# Nanobody substitutions against an Oribacterium DUF4258 protein

The target was a DUF4258 domain-containing protein from Oribacterium.

Target sequence: MDLTDIIGFSDSDRILISQHAKNRMFERSINLEDILSCLAECDIIAKYEDDKPFPSCLVLGKDKHGKAIHIVISKNEGYIYLITAYYPNDEIWKEGYRERR

Starting nanobody, numbered sequentially along the chain: QVQLVESGGGLVQAGDSLRLACAASGIPFSELVIGWFRQAPGKEREYIARIGTDGGTTYYADSVKGRYTISRDNAKNTAYLQMNSLKPEDTANYYCAAVGLVRTGPFWRLKRYWGQGTQVTVSS

Folding the sequences together gives this model.
Amino acid sequence: MDLTDIIGFSDSDRILISQHAKNRMFERSINLEDILSCLAECDIIAKYEDDKPFPSCLVLGKDKHGKAIHIVISKNEGYIYLITAYYPNDEIWKEGYRERR
Amino acid sequence: QVQLVESGGGLVQAGDSLRLACAASGIPFSELVIGWFRQAPGKEREYIARIGTDGGTTYYADSVKGRYTISRDNAKNTAYLQMNSLKPEDTANYYCAAVGLVRTGPFWRLKRYWGQGTQVTVSS
């Protein structure tokens, strides 16, 4: 996995995180390299096209230690907004964390 | 103003060691993911090493694995690349890079920063 591919020069400048989202990352012990690791090699597993103010999607990838992690992102005017990040709960998600139970 | 300044390059013989340093200023160093790249003459820039904010998560390209060690000293705002058992094919301009979060209005933006590079030349 190559960190350069995710955070290619222009893409890294276009990722934005609200203070709220940053606080949630802190509360969940999710740091910058977990986000970068996930976004380097992730799959879109759900799209929320009716989300406001902008459509969002759920991506599945791996954190810096290879643990499955979910990130919700939204795109607007060339920017990627990190909405939230969390480790999926086995009681909610099937094995592989791609589908809800 | 964020700056990354590399140092420690030079001319060495095959088999020698060198230690590169990357000093950062203008942004909290402990929040940076630090990486090293190199570019040999006429070649594409190669991503060779990375160290995460916690210091324990590292990456090495196969071309340098086992010979190079990345580390960081947050008290000195500096990351290091220890290069052992150097070979002529390690000859390149070595670049430090960092990724961090910068406050931008109501948001935090992911930003990548580059150093100017330091030349390493390994003679046979």
């Amino acid at each position: 996995m190559d960190l350069t591919d995710i955070i290619g020069f222009s893409d890294s400048d276009r990722i934005l995180i609200s203070q709220h989202a940053k606080n949630r990352m802190f509360e969940r012990s999710i740091n910058l390299e977990d986000i970068l690791s996930c976004l380097a090699e992730c799959d879109i597993i759900a799209k929320y096209e009716d989300d406001k103010p902008f459509p969002s999607c759920l991506v599945l990838g791996k954190d810096k230690h290879g643990k499955a992690i979910h990130i919700v992102i939204s795109k607007n005017e060339g920017y990627i907004y990190l909405i939230t990040a969390y480790y999926p709960n086995d009681e909610i998600w099937k094995e592989g964390y791609r589908e809800r139970r | 103003q964020v700056q990354l300044v590399e140092s420690g390059g030079g001319l060495v013989q095959a088999g020698d060691s060198l230690r590169l340093a990357c000093a950062a200023s203008g942004i909290p160093f402990s929040e940076l993911v630090i990486g090293w790249f190199r570019q040999a003459p006429g070649k594409e820039r190669e991503y060779i090493a990375r160290i995460g904010t916690d210091g324990g998560t590292t990456y090495y390209a196969d071309s340098v694995k086992g010979r190079y060690t990345i580390s960081r000293d947050n008290a000195k705002n500096t990351a290091y690349l220890q290069m052992n058992s150097l070979k002529p094919e390690d000859t390149a301009n070595y670049y430090c890079a960092a990724v961090g979060l910068v406050r931008t209005g109501p948001f935090w933006r992911l930003k990548r920063y580059w150093g100017q590079g330091t030349q390493v030349t390994v003679s046979s």

All structures and effects on binding were computed, and none was tested experimentally.

## CDR2 and CDR3

The first trial made T53R+D54Y+G100F in the starting design. Binder Thr53 had hydrogen-bonded to target Glu33, Asp54 had formed a salt bridge with target Lys64, and Gly100 had grazed target Leu32. The variant was predicted to bind far worse than the start, which remained the current lead. It could not be placed reliably on the target. Three larger side chains may have crowded the interface, but none could be blamed individually.

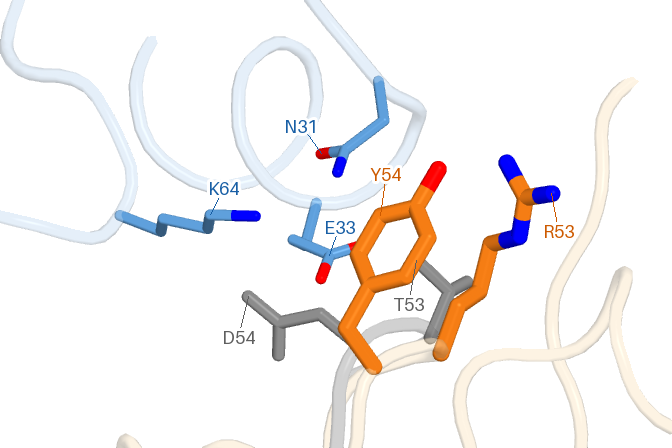
T53R+D54Y laid onto the earlier design's pose near target Asn31, Glu33 and Lys64, with old side chains gray, new ones orange and target residues blue. These views use one predicted model apiece and draw its polar contacts as dashes; some don't hold up in repeat predictions, and the text doesn't count them.

T57S removed a methyl group from a CDR2 threonine that rested against target Lys64. Predicted affinity was about unchanged, and the substitution was not kept. Serine still reached that lysine, suggesting that the methyl added little in this design.

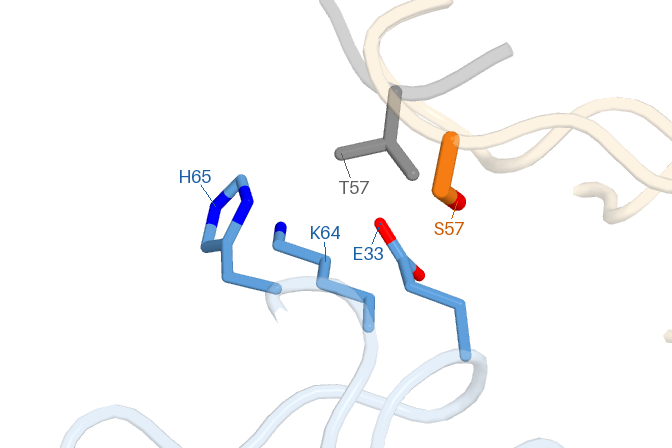
T57S beside target Glu33, Lys64 and His65.

R109L replaced a CDR3 arginine that hydrogen-bonded to the backbone of target Asp13 and lay against target Leu16. The modeled hold on the target tightened, and the variant became the current lead. Leucine touched both residues, and binder Arg112 gained a backbone hydrogen bond to target Asp13, although binder Asp54 lost its salt bridge. A compact nonpolar side chain probably suited the neighboring target leucine better than a long charged one.

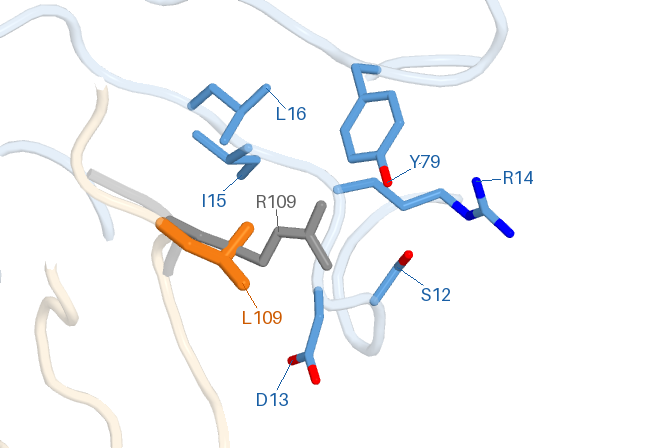
R109L near target Asp13, Arg14, Ile15 and Leu16.

L110R changed the adjacent leucine, which contacted target Ile15, Leu32 and Leu36 and shared a backbone hydrogen bond with the first of these. Swapped into the current lead, it was predicted to impair binding and was dropped. Arginine kept the hydrogen bond but packed only against target Ile15. Binder Val33 and Val99 also lost contacts with the target leucines, while new contacts formed at target Phe9. A charge was probably unwelcome in this hydrophobic patch.

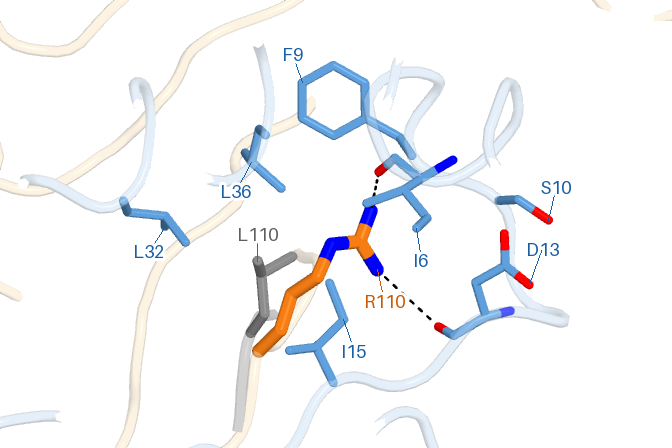
L110R among target Phe9, Ile15, Leu32 and Leu36.

G52R altered a CDR2 glycine that only brushed target Glu33. Given this substitution, binding was expected to be greatly diminished, so glycine stayed. No dependable complex emerged. Although arginine can pair with glutamate, this position may have lacked room for it or needed glycine's backbone flexibility.

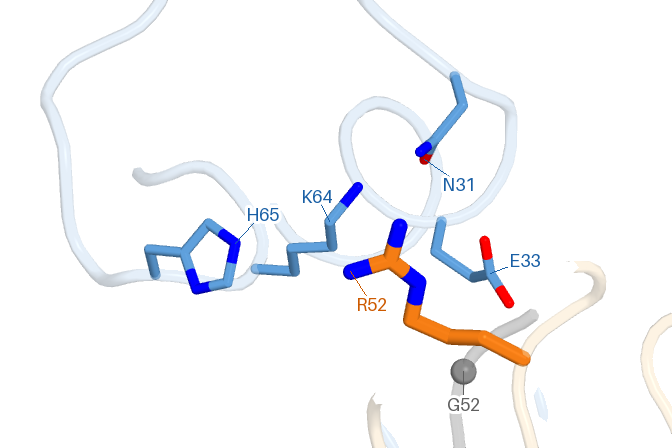
G52R near target Asn31, Glu33, Lys64 and His65.

T57A+F107G+L110F changed three binder contacts. Thr57 had touched target Lys64, Phe107 had covered target Leu16, Ile17, Ser18 and Tyr81, and Leu110 had occupied the patch around target Ile15. The likely effect was much weaker binding, and the current lead stood. The model found no convincing placement. Removing one ring and forcing in another could each have contributed.

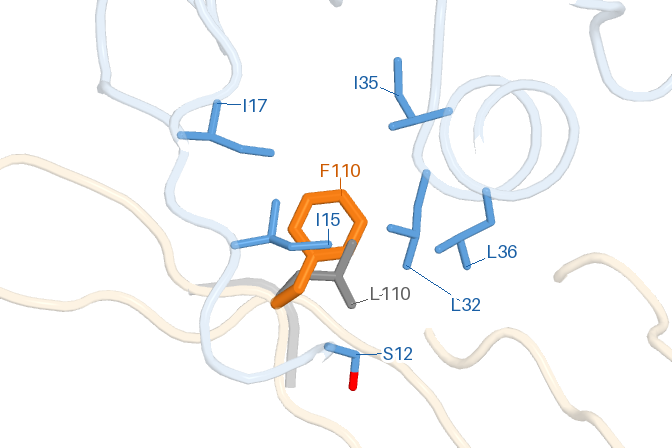
L110F near target Ile15, Ile17, Leu32 and Leu36.

V99W+K111F introduced two aromatic residues into CDR3. Binder Val99 had leaned on target Leu32 and Leu36, and Lys111 had formed a salt bridge with target Asp13. This variant was predicted to fall far short of the current lead and was discarded. Its position on the target was uncertain, leaving tryptophan's bulk and the lost charge pair as possible causes.

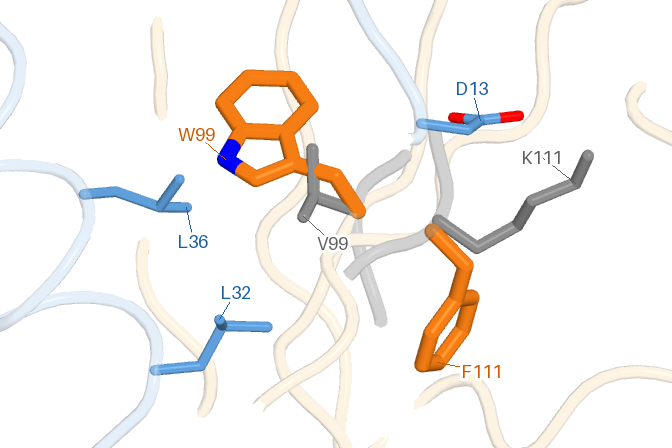
V99W+K111F laid onto the earlier design's pose near target Asp13, Leu32 and Leu36.

## The target helix at Leu32 and Leu36

G35H+L110I changed a CDR1 glycine with no steady target contact and the leucine lying against target Ile15, Leu32 and Leu36. Predicted affinity improved, and both substitutions entered the current lead. Binder Ile110 kept the backbone hydrogen bond and exchanged contact with target Leu36 for target Ile17, while His35 lightly touched target Leu36. Binder Phe37 and Arg112 also reached target Phe9. Isoleucine's branching may have fitted the target strand better, but the trial did not separate the two substitutions.

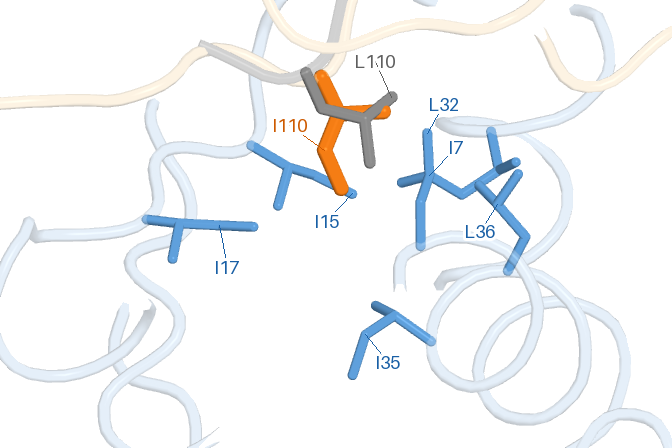
L110I among target Ile15, Ile17, Leu32 and Leu36.

I110Y replaced that isoleucine, now seated against target Ile15, Ile17 and Leu32. The computed hold on the target became far looser, and isoleucine was retained. The variant had no reliable binding geometry. Tyrosine was probably too large for the site, and its hydroxyl would have been costly to bury among aliphatic side chains.

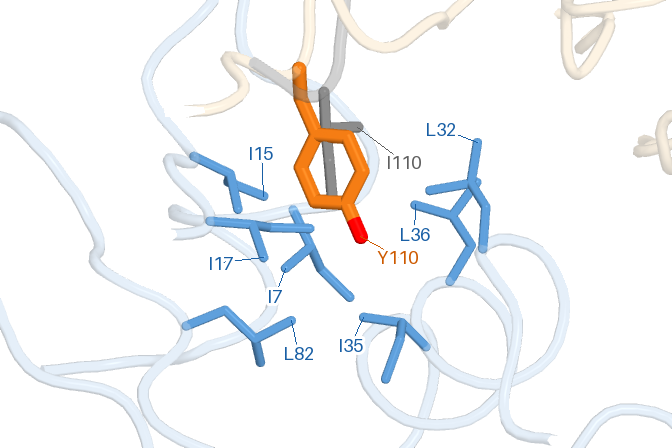
I110Y near target Ile15, Ile17, Leu32 and Leu82.

V99T exchanged a methyl for a hydroxyl in a CDR3 valine that touched target Leu36. In the model it boosted binding, and it was carried forward. The similarly shaped threonine kept that contact. Elsewhere, binder Arg112 gained a salt bridge with target Asp11, while it and binder Phe37 lost contact with target Phe9. A small shift in the interface may have helped, since the local packing did not explain the gain.

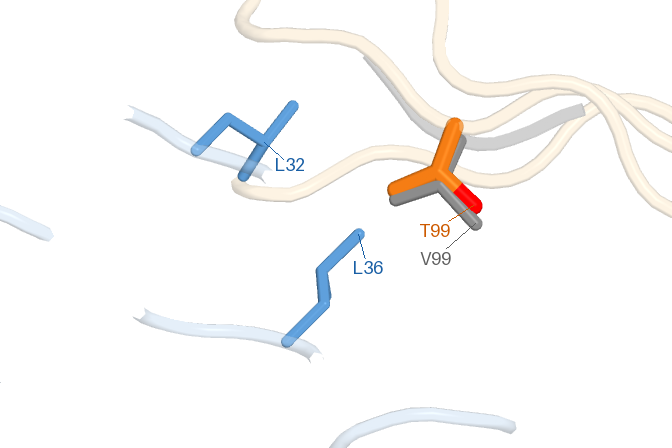
V99T beside target Leu32 and Leu36.

V33I lengthened a CDR1 valine that contacted target Leu32, Glu33 and Leu36. Binding was expected to be essentially unaltered, so the current lead kept valine. Isoleucine retained the first two contacts, and binder Arg112 moved from target Asp11 to target Ser10. The extra carbon apparently brought no net benefit.

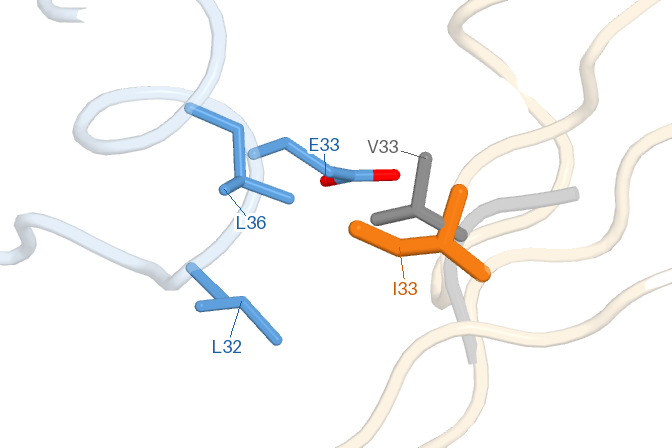
V33I beside target Leu32, Glu33 and Leu36.

## The target strand at Leu16

L109S put a small polar residue in place of the binder leucine lying on target Asp13 and Leu16. The predicted effect was far weaker binding, and leucine stayed. Serine only skimmed target Asp13, Ile15 and Leu16. Together with R109L, this suggested that the position needed enough nonpolar surface to cover the target leucine.

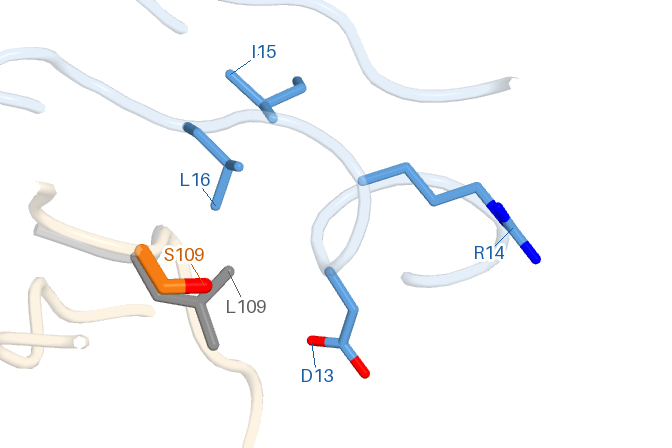
L109S near target Asp13, Arg14, Ile15 and Leu16.

T57A+T104G+F107L shrank three binder side chains. Thr57 by now hydrogen-bonded to target Glu33 besides touching target Lys64, Thr104 grazed target Leu16, and Phe107 spanned target Leu16, Ile17, Ser18 and Tyr81. In predicted binding, the variant greatly underperformed the current lead and was set aside. Binder Ala57 and Gly104 made no steady contacts, and Leu107 reached only target Leu16 and Ser18. The lost hydrogen bond and reduced coverage could both have mattered.

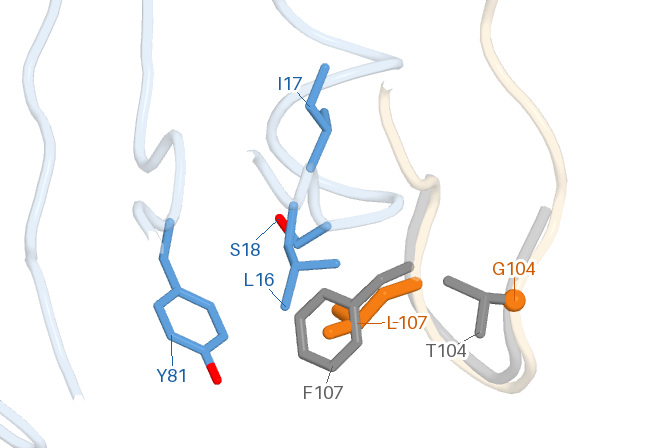
T104G+F107L near target Leu16, Ile17, Ser18 and Tyr81.

F107Y+L109F added a hydroxyl to the same binder phenylalanine and enlarged the leucine on target Asp13 and Leu16. Computed affinity was sharply reduced, and neither substitution was kept. Binder Tyr107 no longer touched target Ile17, Phe109 lost target Asp13, and Arg112 lost its salt bridge with target Asp11. Two rings may have fitted poorly around target Leu16, though their separate effects were unknown.

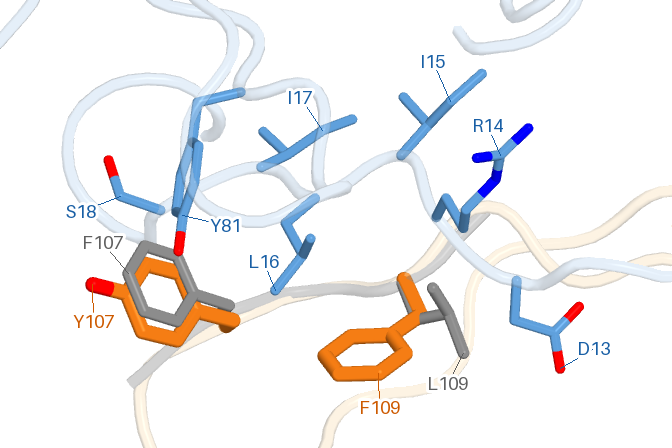
F107Y+L109F near target Asp13, Leu16, Ile17 and Tyr81.

## Across the target helix and strand

G100I added a branched side chain to a CDR3 position in faint contact with target Leu32. The modeled hold was neither clearly tighter nor looser, and the current lead was unchanged. Isoleucine also only brushed that leucine, while binder Trp108 gained packing against target Gln19. The position seemed to accept the bulk without making much use of it.

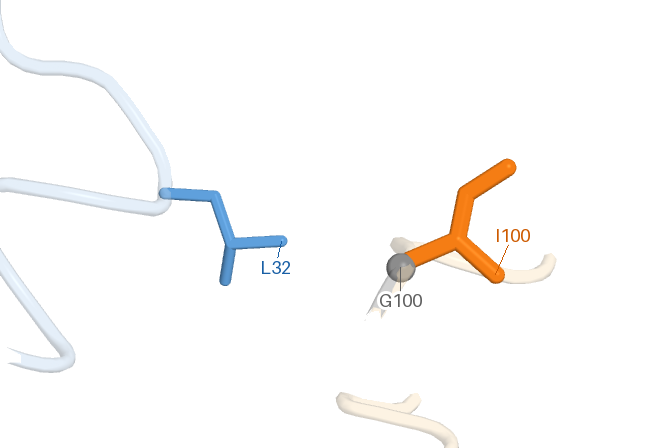
G100I beside target Leu32.

L109M+I110V altered the binder leucine on target Asp13 and Leu16 and the isoleucine on target Ile15, Ile17 and Leu32. Introduced into the current lead, the pair was predicted to impair binding severely and was rejected. Methionine packed only against target Leu16 and valine only against target Ile15, although the backbone hydrogen bond survived. Thinner packing at either or both positions was a plausible cause.

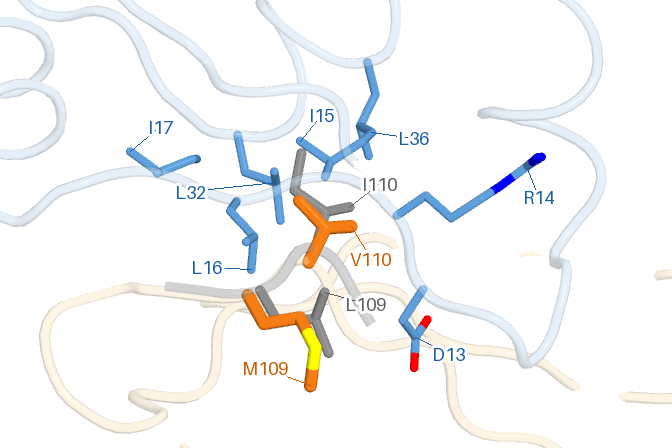
L109M+I110V near target Asp13, Ile15, Leu16, Ile17 and Leu32.

V33I+I34M+G100I combined two earlier substitutions with another in CDR1. Binder Val33 had contacted target Leu32, Glu33 and Leu36, Ile34 had made no steady target contact, and Gly100 had scarcely reached target Leu32. The model expected improved binding, and the variant became the current lead. The three positions kept the same contacts, while binder Arg50 newly touched target Ser37. Since V33I and G100I had each been neutral alone, the gain may have come from I34M acting indirectly or from the combination.

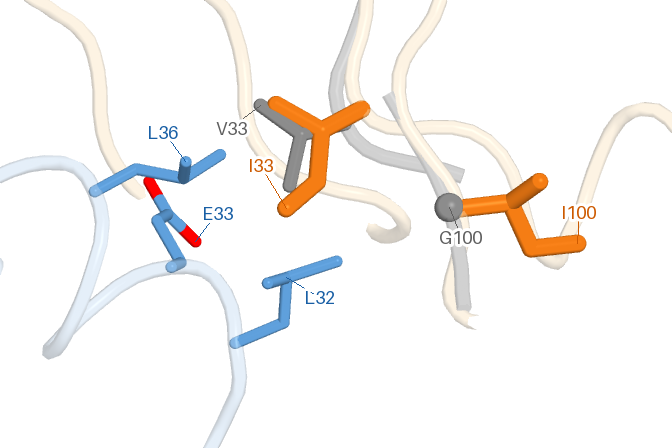
V33I+G100I beside target Leu32, Glu33 and Leu36.

T57S+I110L trimmed the binder threonine engaging target Glu33 and Lys64 and restored leucine where isoleucine met target Ile15, Ile17 and Leu32. The predicted effect was much weaker binding, so the current lead stood. Binder Ser57 lost the hydrogen bond and hardly touched either partner, while Leu110 gave up target Ile17 for target Ser12 and Leu36. T57S had been neutral earlier, which cast suspicion on I110L. However, the threonine had lacked its hydrogen bond then, so either substitution could have contributed.

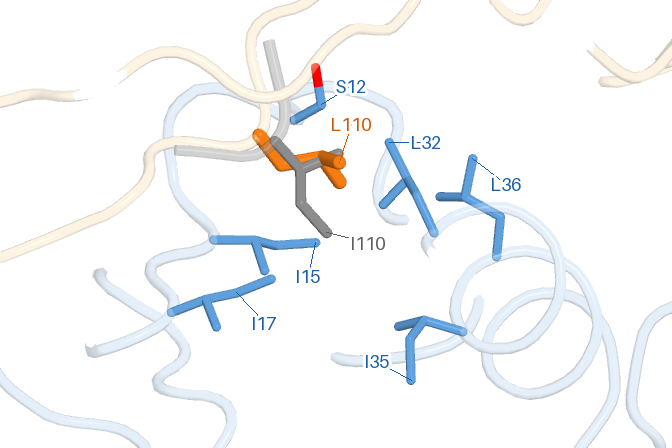
I110L among target Ser12, Ile15, Ile17, Leu32 and Leu36.

## The whole interface

The best design carried V33I+I34M+G35H+V99T+G100I+R109L+L110I. It was predicted to bind far better than the start, and its interface was modeled with confidence.

Final sequence: QVQLVESGGGLVQAGDSLRLACAASGIPFSELIMHWFRQAPGKEREYIARIGTDGGTTYYADSVKGRYTISRDNAKNTAYLQMNSLKPEDTANYYCAATILVRTGPFWLIKRYWGQGTQVTVSS

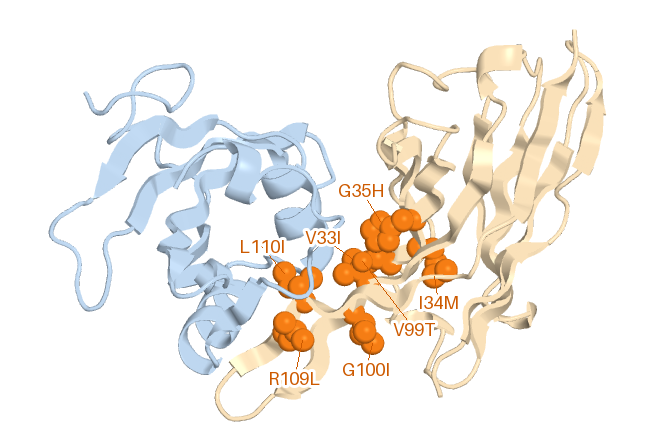
The final complex, with the target pale blue, the binder pale orange and side chains that differ from the start as orange spheres.

The predictions favored a CDR3 paired with the target strand, through backbone hydrogen bonds from binder Trp108 to target Ile17 and from binder Ile110 to target Ile15. The clearest side-chain preference was for leucine at binder position 109, over target Leu16. Isoleucine at 110, between the target strand and helix, and phenylalanine at 107, reaching target Tyr81, also appeared favored, largely on evidence from combined substitutions. Binder Lys111 supplied a salt bridge to target Asp13.

Along the target helix, the predictions favored threonine at binder position 99 and accepted valine or isoleucine at 33. Binder Leu101, never varied, bridged target Lys22 and Leu32, and Thr57 hydrogen-bonded to target Glu33. Binder Met34, His35 and Ile100 made little direct contact and were adopted only in combinations.

The predictions argued against arginine at binder position 52, serine at 109, and arginine or tyrosine at 110. They also disfavored combinations that added several bulky side chains or thinned the packing along the target strand.